Mutations at the Interface of a Nanobody and an Enterobacterial Decarboxylase

The target is a decarboxylase from Enterobacteriaceae, possibly one domain of it: MPFVRIMTGDRYSEIQQKQISDILHQALTETFAVPAQDRFHFFECFAAGDRYIDRHYLSTGRTEGAILFNIVAGKPRSTEQKSALYRQLAAQLNEKMGIDGGDVMVVIQFTAAEDWSFSGGKRYQP

The binder is a nanobody, numbered here sequentially along the chain; its starting sequence, the first template, is: QVQLVESGGGLVQAGGSLRLSCVVSGSTIKGALLGWYRQAPGKQRELVAAILDDEYIHYVDSVKGRFTISKDNAKKTVYLQMNSLKPEDTADYFCNLQRFGRRFIDVWGQGTQVTVSS

Co-folded model of the target and the binder:
Amino acid sequence: MPFVRIMTGDRYSEIQQKQISDILHQALTETFAVPAQDRFHFFECFAAGDRYIDRHYLSTGRTEGAILFNIVAGKPRSTEQKSALYRQLAAQLNEKMGIDGGDVMVVIQFTAAEDWSFSGGKRYQP
Amino acid sequence: QVQLVESGGGLVQAGGSLRLSCVVSGSTIKGALLGWYRQAPGKQRELVAAILDDEYIHYVDSVKGRFTISKDNAKKTVYLQMNSLKPEDTADYFCNLQRFGRRFIDVWGQGTQVTVSS
Repeated sequence: MPFVRIMTGDRYSEIQQKQISDILHQALTETFAVPAQDRFHFFECFAAGDRYIDRHYLSTGRTEGAILFNIVAGKPRSTEQKSALYRQLAAQLNEKMGIDGGDVMVVIQFTAAEDWSFSGGKRYQP
Repeated sequence: QVQLVESGGGLVQAGGSLRLSCVVSGSTIKGALLGWYRQAPGKQRELVAAILDDEYIHYVDSVKGRFTISKDNAKKTVYLQMNSLKPEDTADYFCNLQRFGRRFIDVWGQGTQVTVSS
């Protein structure tokens, strides 16, 4: 169910974007019980003049590599599930890609089933 | 300071093989995007192959099946194994490293010449 806007600067290559999406999807499947065949990730890449991000607000220091994951999920998850997602996502981005944890920001919005139409003009009914 | 040093270029007959190496100093290559580029006389520099890790590799169509990119994180080295070389592979070959982390790094080597004779 979740769709994710992955907001970055313009220095991530397509191969790096693919790995970011794969890391995010694995984290969602393992911590949010998202099905393997339920991936909707959209990269929004901003030139330097198109985004303004505070370097130090609740961060050890943001860089050109800053990423905002705006996750629109379905049913609510527990605080423990959300904390596990945040930890795994930051840890795997660092381990596999060298991305600093201070550059990883996540915002989650939960929705009701009636807020979704996946296709055909039909309201989602789980 | 991050530096890249290519080696392994030279003169080789068509159908032959060469192995290029690029040694990186001043940075880990784990998590970095490593690429080999080439520039033939009178042409623009073009990507040949890129590797982020063993599961994320890209090749330009003209070298698929002939060239293999790999890396050794412990030796801080990226390789390009070039087999079945053709005269059109003649170019200067450059190594590039891009790495995110506390700051963005985008560094080039000086290049190594590959000449393929018919």

The structures and the changes in binding described below were all computed, and none was tested in the laboratory.

1. The first mutant carried leucine 33 to tyrosine, in CDR1. In the template, Leu33 packed against Ile15 and Gln16 of the target. The mutant binds the target far worse, probably, and the template was kept. Tyr33 was modelled against the same two residues and also Ser13, while the binder's Asp106 gained a salt bridge with the target's Arg11. These added contacts do not explain the loss; the greater bulk of tyrosine may have fitted poorly here.

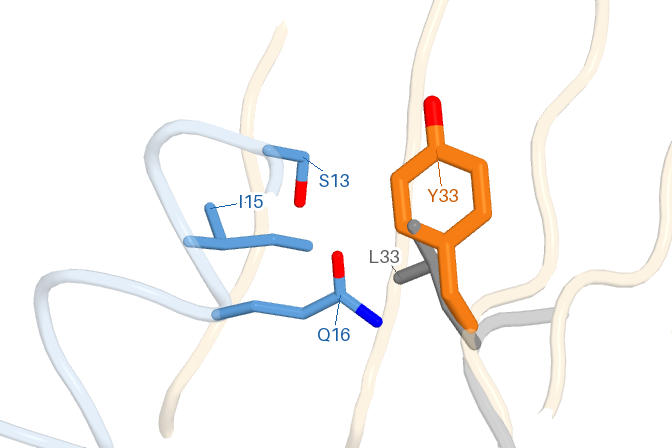
Leucine 33 to tyrosine, with the old side chain in gray, the new one in orange, and target residues Ser13, Ile15 and Gln16 in blue. Only one of the repeated predictions is pictured each time, with dashes for its possible hydrogen bonds; some don't hold up in repeat predictions, and the text doesn't count them.

2. Three mutations were made together: lysine 30 to histidine in CDR1, and phenylalanine 100 to histidine and phenylalanine 104 to glutamine in CDR3. Lys30 had only grazed the target's Glu95. Phe100 had packed on Arg11, Tyr12 and Gly65, and Phe104 on Arg11. After these changes, the binder was expected to show a large loss in affinity relative to the template, which was retained. None of the three new side chains could be placed reliably against the target. Exchanging two large aromatic groups for more polar ones probably removed much of the packing surface, but the mutant cannot show which mutation mattered most.

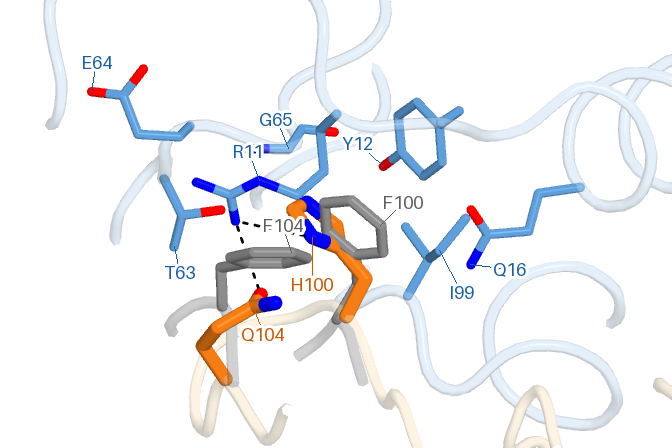
Phenylalanine 100 to histidine and phenylalanine 104 to glutamine, near target residues Arg11, Tyr12, Glu64 and Gly65.

3. This mutant carried phenylalanine 104 to tyrosine, in CDR3. Phe104 lay against the target's Arg11. The mutation was predicted to strengthen the complex with the target, and the mutant became the new template. Tyr104 kept the packing on Arg11, so the contacts alone do not account for the gain. A likely reason is that tyrosine keeps the aromatic ring while adding a polar hydroxyl, which suits a charged neighborhood.

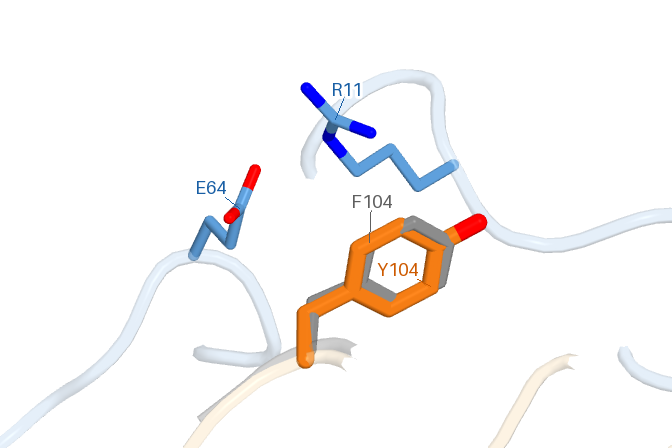
Phenylalanine 104 to tyrosine, beside target residues Arg11 and Glu64.

4. The same position was changed again, from tyrosine 104 to aspartate. Tyr104 packed on the target's Arg11. With this mutation, predicted binding to the target went down sharply, and the template stayed as it was. Asp104 had no dependable placement in the model. An acidic group might have been expected to attract Arg11, but the charge evidently did not make up for the lost aromatic surface.

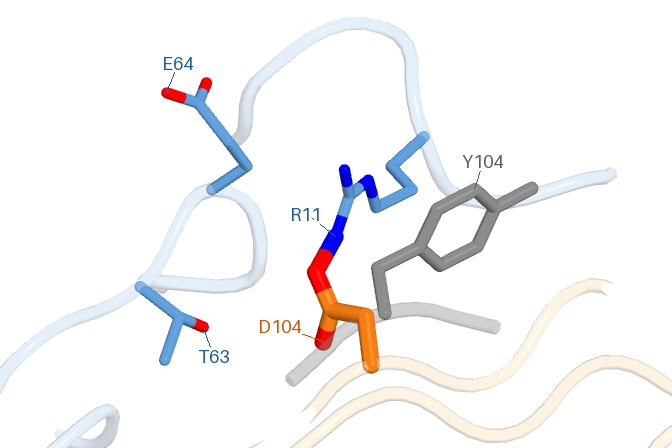
Tyrosine 104 to aspartate, near target residues Arg11, Thr63 and Glu64.

5. Here the mutation was glycine 101 to arginine, in CDR3. Gly101 made slight contact with the target's Thr63, Gly98, Asp100 and Asp103. One would expect the mutant, compared with the template, to bind the target much more weakly; the template was not replaced. Arg101 found no reliable position, despite the acidic residues nearby. The likely reason is size: a long side chain was introduced where glycine had none.

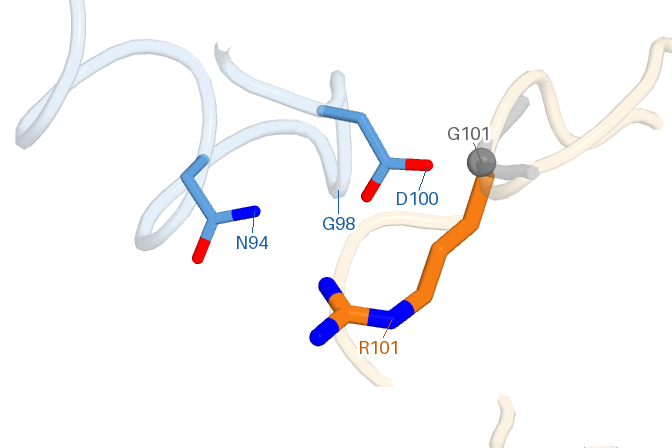
Glycine 101 to arginine, near target residues Asn94, Gly98 and Asp100.

6. Phenylalanine 100 to serine, also in CDR3, was the next mutation. Phe100 packed on Arg11, Tyr12 and Gly65 of the target. The predicted effect on binding, judged against the template, was a severe reduction, and the template was kept. Ser100 could not be positioned with confidence. Serine is small and polar, and probably could not replace the broad nonpolar surface of the phenylalanine ring.

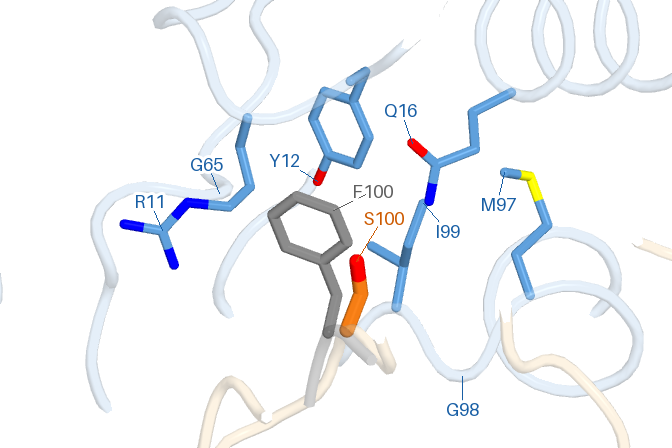
Phenylalanine 100 to serine, near target residues Arg11, Tyr12, Gly65, Met97 and Ile99.

7. In CDR2, isoleucine 57 was changed to leucine. Ile57 touched the target's Ile15 only lightly. The mutant binds the target about equally well, probably, and the template was left unchanged. Leu57 made the same light contact with Ile15. The two side chains are alike in size and nonpolar character, which fits the absence of any clear effect.

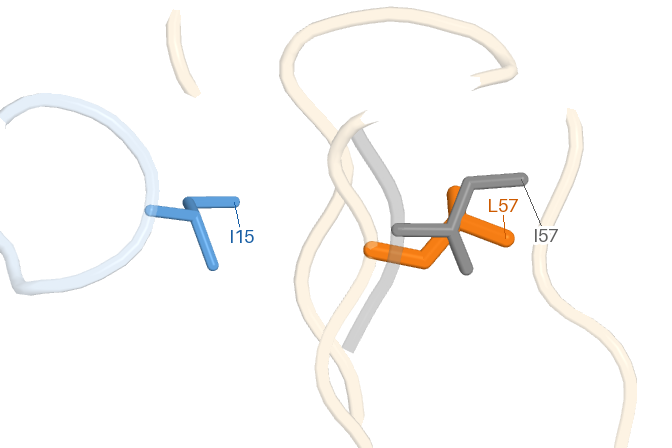
Isoleucine 57 to leucine, beside target residue Ile15.

8. This mutant carried phenylalanine 100 to leucine. Phe100 packed on the target's Arg11, Tyr12 and Gly65. After the mutation, the binder was expected to show a loss in affinity relative to the template, which was retained. Leu100 still packed on Tyr12 and moved onto Met97 and Ile99, but gave up Arg11 and Gly65. Elsewhere, the binder's Leu52 gained packing on Ile15, while its Lys30 lost a salt bridge with Glu95. Leucine is nonpolar but smaller than phenylalanine and not aromatic, so it probably filled the site less well.

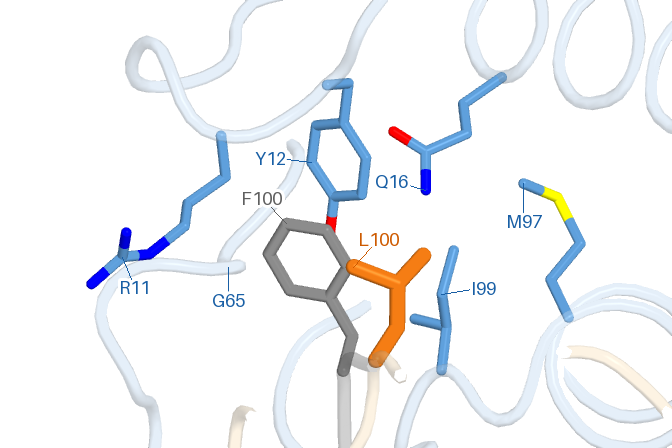
Phenylalanine 100 to leucine, near target residues Arg11, Tyr12, Gly65, Met97 and Ile99.

9. Aspartate 53, in CDR2, was changed to valine. Asp53 formed a hydrogen bond with the target's Gln19. The mutation was predicted to weaken the complex with the target, and the template stood. Val53 only brushed against Gln19. The probable reason is polarity: valine's side chain cannot form a hydrogen bond with glutamine.

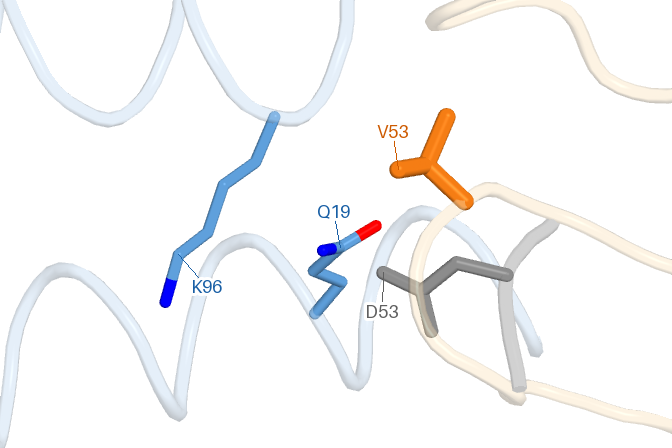
Aspartate 53 to valine, near target residues Gln19 and Lys96.

10. Three mutations were combined: leucine 52 to tyrosine in CDR2, with glutamine 98 to aspartate and arginine 102 to asparagine in CDR3. Leu52 packed on the target's Gln16 and Gln19. Gln98 lightly touched Arg11, and Arg102 lightly touched Thr63 and Asp100. With all three in place, predicted binding to the target went down steeply, and the template was not replaced. None of the new side chains had a trustworthy placement. Tyrosine's bulk at position 52 may have contributed, but the three effects cannot be separated.

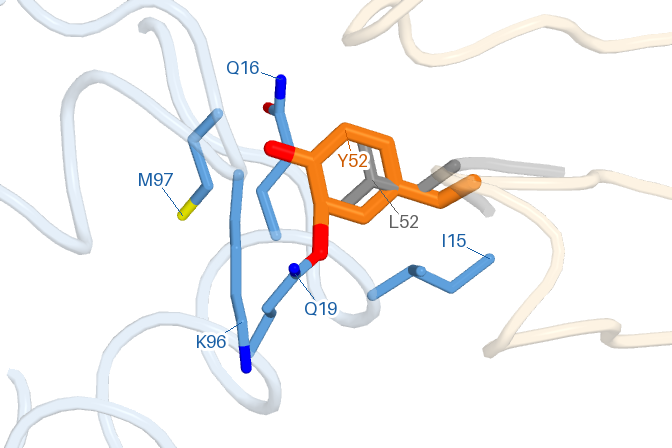
Leucine 52 to tyrosine, near target residues Ile15, Gln16, Gln19, Lys96 and Met97.

11. Tyrosine 56, in CDR2, was changed to serine. Tyr56 packed on Ile15, Lys18, Gln19 and Asp22 of the target and formed a hydrogen bond with Asp22. One would expect the mutant, compared with the template, to bind the target far more weakly; the template was kept. Ser56 held no lasting contact with the target. Around it, the binder's Leu52 and His58 gained packing on Ile15, but Leu52 lost Gln16 and Asp53 lost its hydrogen bond with Gln19. Serine is polar but probably too short to replace tyrosine here.

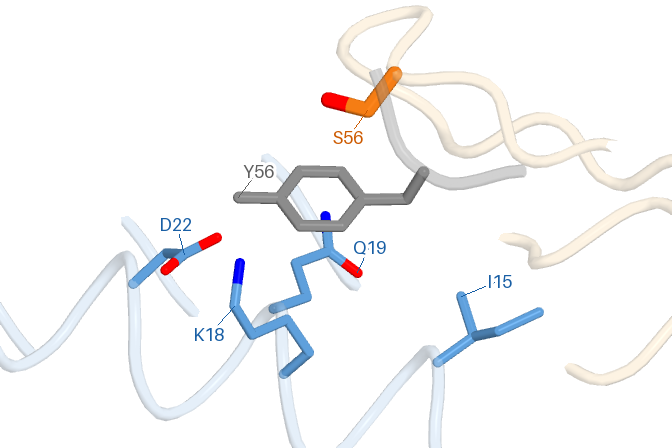
Tyrosine 56 to serine, near target residues Ile15, Lys18, Gln19 and Asp22.

12. The next mutant carried tyrosine 56 to phenylalanine. Tyr56 made the same contacts as before, including the hydrogen bond with the target's Asp22. The predicted effect on binding, judged against the template, was again a severe reduction, and the template remained. Phe56 still packed on Gln19 and Asp22 but lost Ile15, Lys18 and the hydrogen bond; the binder's His58 gained packing on Ile15. Since phenylalanine lacks only the hydroxyl, the missing polar group is the likely cause.

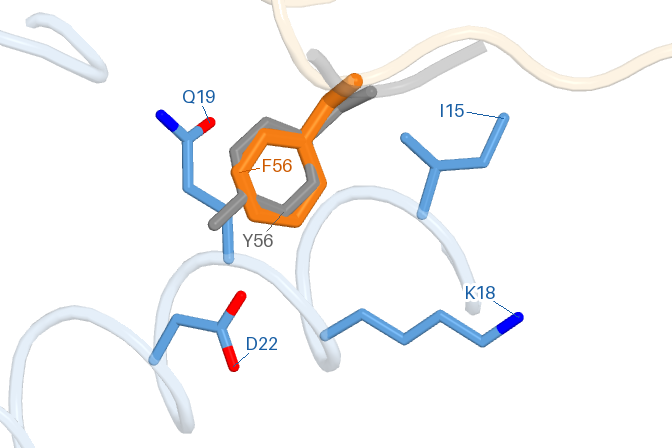
Tyrosine 56 to phenylalanine, near target residues Ile15, Lys18, Gln19 and Asp22.

13. Aspartate 54, in CDR2, was changed to proline. Asp54 had no lasting contact with the target. The mutant binds the target better, probably, and became the new template. Pro54 made no lasting contact either, and the binder's Tyr56 lost its packing on Ile15. The contacts therefore do not explain the gain.

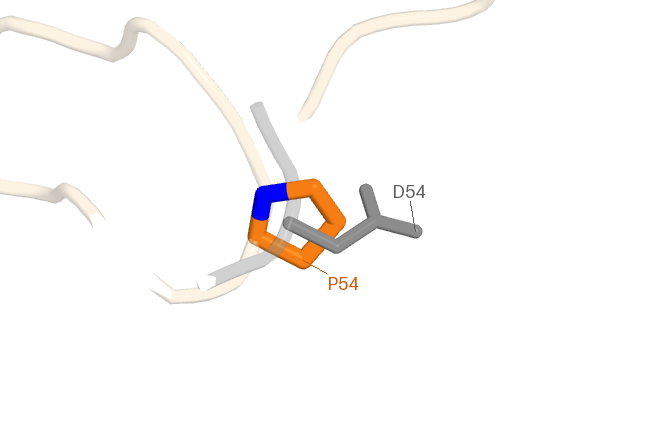
Aspartate 54 to proline, with no target residue close enough to be drawn.

14. Three mutations were made together: glycine 31 to valine in CDR1, and aspartate 53 to asparagine and histidine 58 to tyrosine in CDR2. Gly31 lightly touched the target's Lys96, Met97 and Gly98; Asp53 formed a hydrogen bond with Gln19; His58 grazed Ile15. After these changes, the binder was expected to show a gain in affinity over the template, and it took the template's place. Val31 now packed firmly on Lys96, Met97 and Gly98. Asn53 and Tyr58 made only light contact with Gln19 and Ile15, and the binder's Lys30 lost its salt bridge with Glu95. The nonpolar surface added by Val31 is a plausible source of the gain, though the mutations were not tested apart.

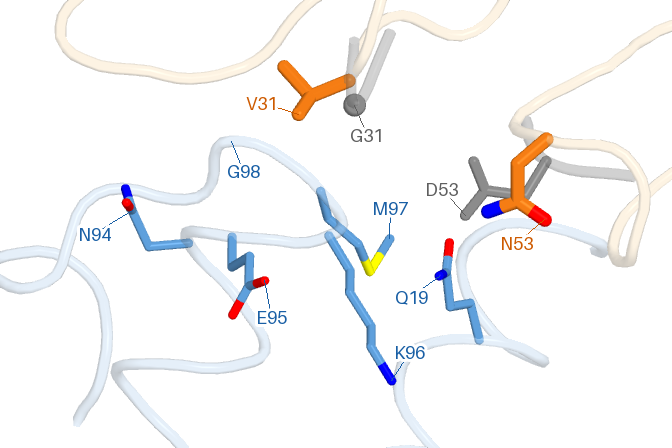
Glycine 31 to valine and aspartate 53 to asparagine, near target residues Gln19, Glu95, Lys96, Met97 and Gly98.

15. This mutant combined valine 31 to isoleucine in CDR1, isoleucine 57 to valine in CDR2 and phenylalanine 100 to glutamine in CDR3. Val31 packed on the target's Lys96, Met97 and Gly98, Ile57 touched Ile15 lightly, and Phe100 packed on Arg11, Tyr12 and Gly65. The combination was predicted to weaken the complex with the target, and the template was retained. Ile31 kept Lys96 and Met97 but lost Gly98; Val57 still only touched Ile15. Gln100 held Arg11 and Tyr12 and exchanged Gly65 for Ile99, while the binder's Tyr104 lost its packing on Glu64. Loss of the aromatic ring at position 100 may have weighed most, but this mutant does not prove it.

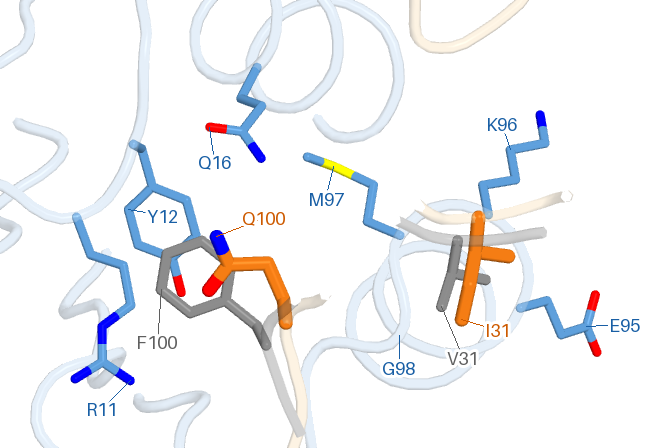
Valine 31 to isoleucine and phenylalanine 100 to glutamine, near target residues Arg11, Tyr12, Lys96, Met97 and Gly98.

16. The last mutation was tyrosine 56 to lysine. In this template, Tyr56 packed on Lys18, Gln19 and Asp22 of the target and formed a hydrogen bond with Asp22. Predicted binding to the target stayed about the same, and the template was not replaced. Lys56 packed on Lys18 and Gln19 and formed a salt bridge with Asp22, while the binder's Asn53 gained a hydrogen bond with Gln19. Lysine's positive charge probably made up for the lost hydroxyl and ring.

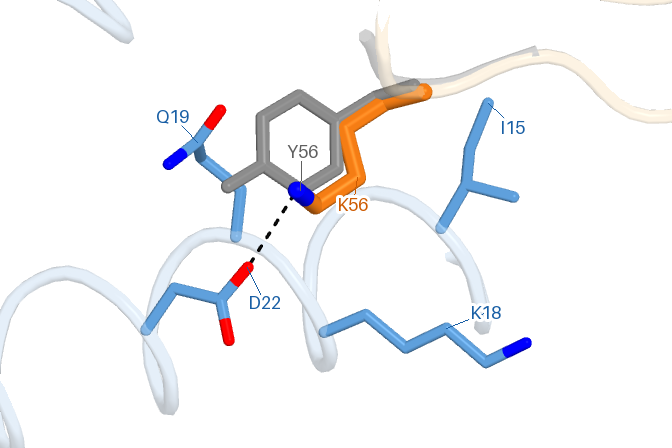
Tyrosine 56 to lysine, near target residues Ile15, Lys18, Gln19 and Asp22.

The best design overall was therefore the template left by the fourteenth mutant, carrying Val31, Asn53, Pro54, Tyr58 and Tyr104. It was predicted to bind far better than the starting design. Its sequence is: QVQLVESGGGLVQAGGSLRLSCVVSGSTIKVALLGWYRQAPGKQRELVAAILNPEYIYYVDSVKGRFTISKDNAKKTVYLQMNSLKPEDTADYFCNLQRFGRRYIDVWGQGTQVTVSS

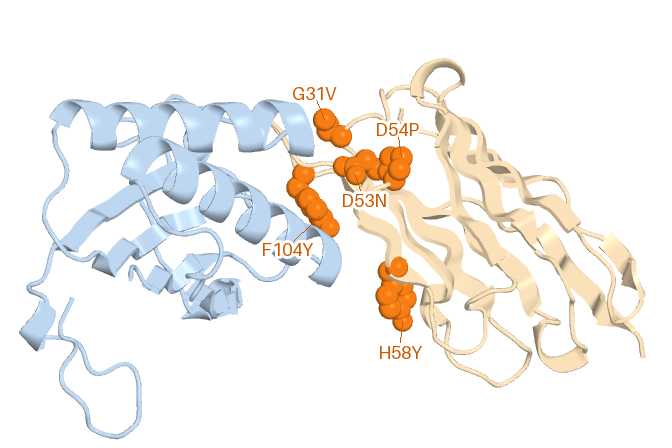
The whole final complex, with the target in pale blue, the binder in pale orange, and the side chains that differ from the start as orange spheres.

What this target wants from a binder

The predictions favor an interface carried by all three binder loops. In CDR3, position 100 calls for phenylalanine against the target's Arg11, Tyr12 and Gly65: leucine and serine each did worse alone, and histidine and glutamine did worse in combinations. Position 104 favors tyrosine over phenylalanine, beside Arg11 and Glu64, and aspartate should be avoided. Position 101 is best left as glycine, whose backbone hydrogen-bonds with the backbone of Gly98 in the final model; arginine was strongly disfavored.

In CDR2, position 56 needs a side chain that both reaches the target's Asp22 and offers it a polar or positively charged group. Tyrosine and lysine met that need about equally, while phenylalanine and serine did not. Position 53 seems to want a polar residue near Gln19, since valine alone was unfavorable; asparagine was accepted, but only as part of a group. Proline at 54 was favored for reasons the contacts do not reveal, and position 57 tolerated a change from isoleucine to leucine.

Leucine at 33 and 52 supplies nonpolar packing around Ile15 and Gln16. Tyrosine is best avoided at 33, and perhaps at 52, where it was tried only alongside other mutations. In CDR1, valine at 31 probably helps by covering Lys96, Met97 and Gly98, though its own share of the gain remains unproven.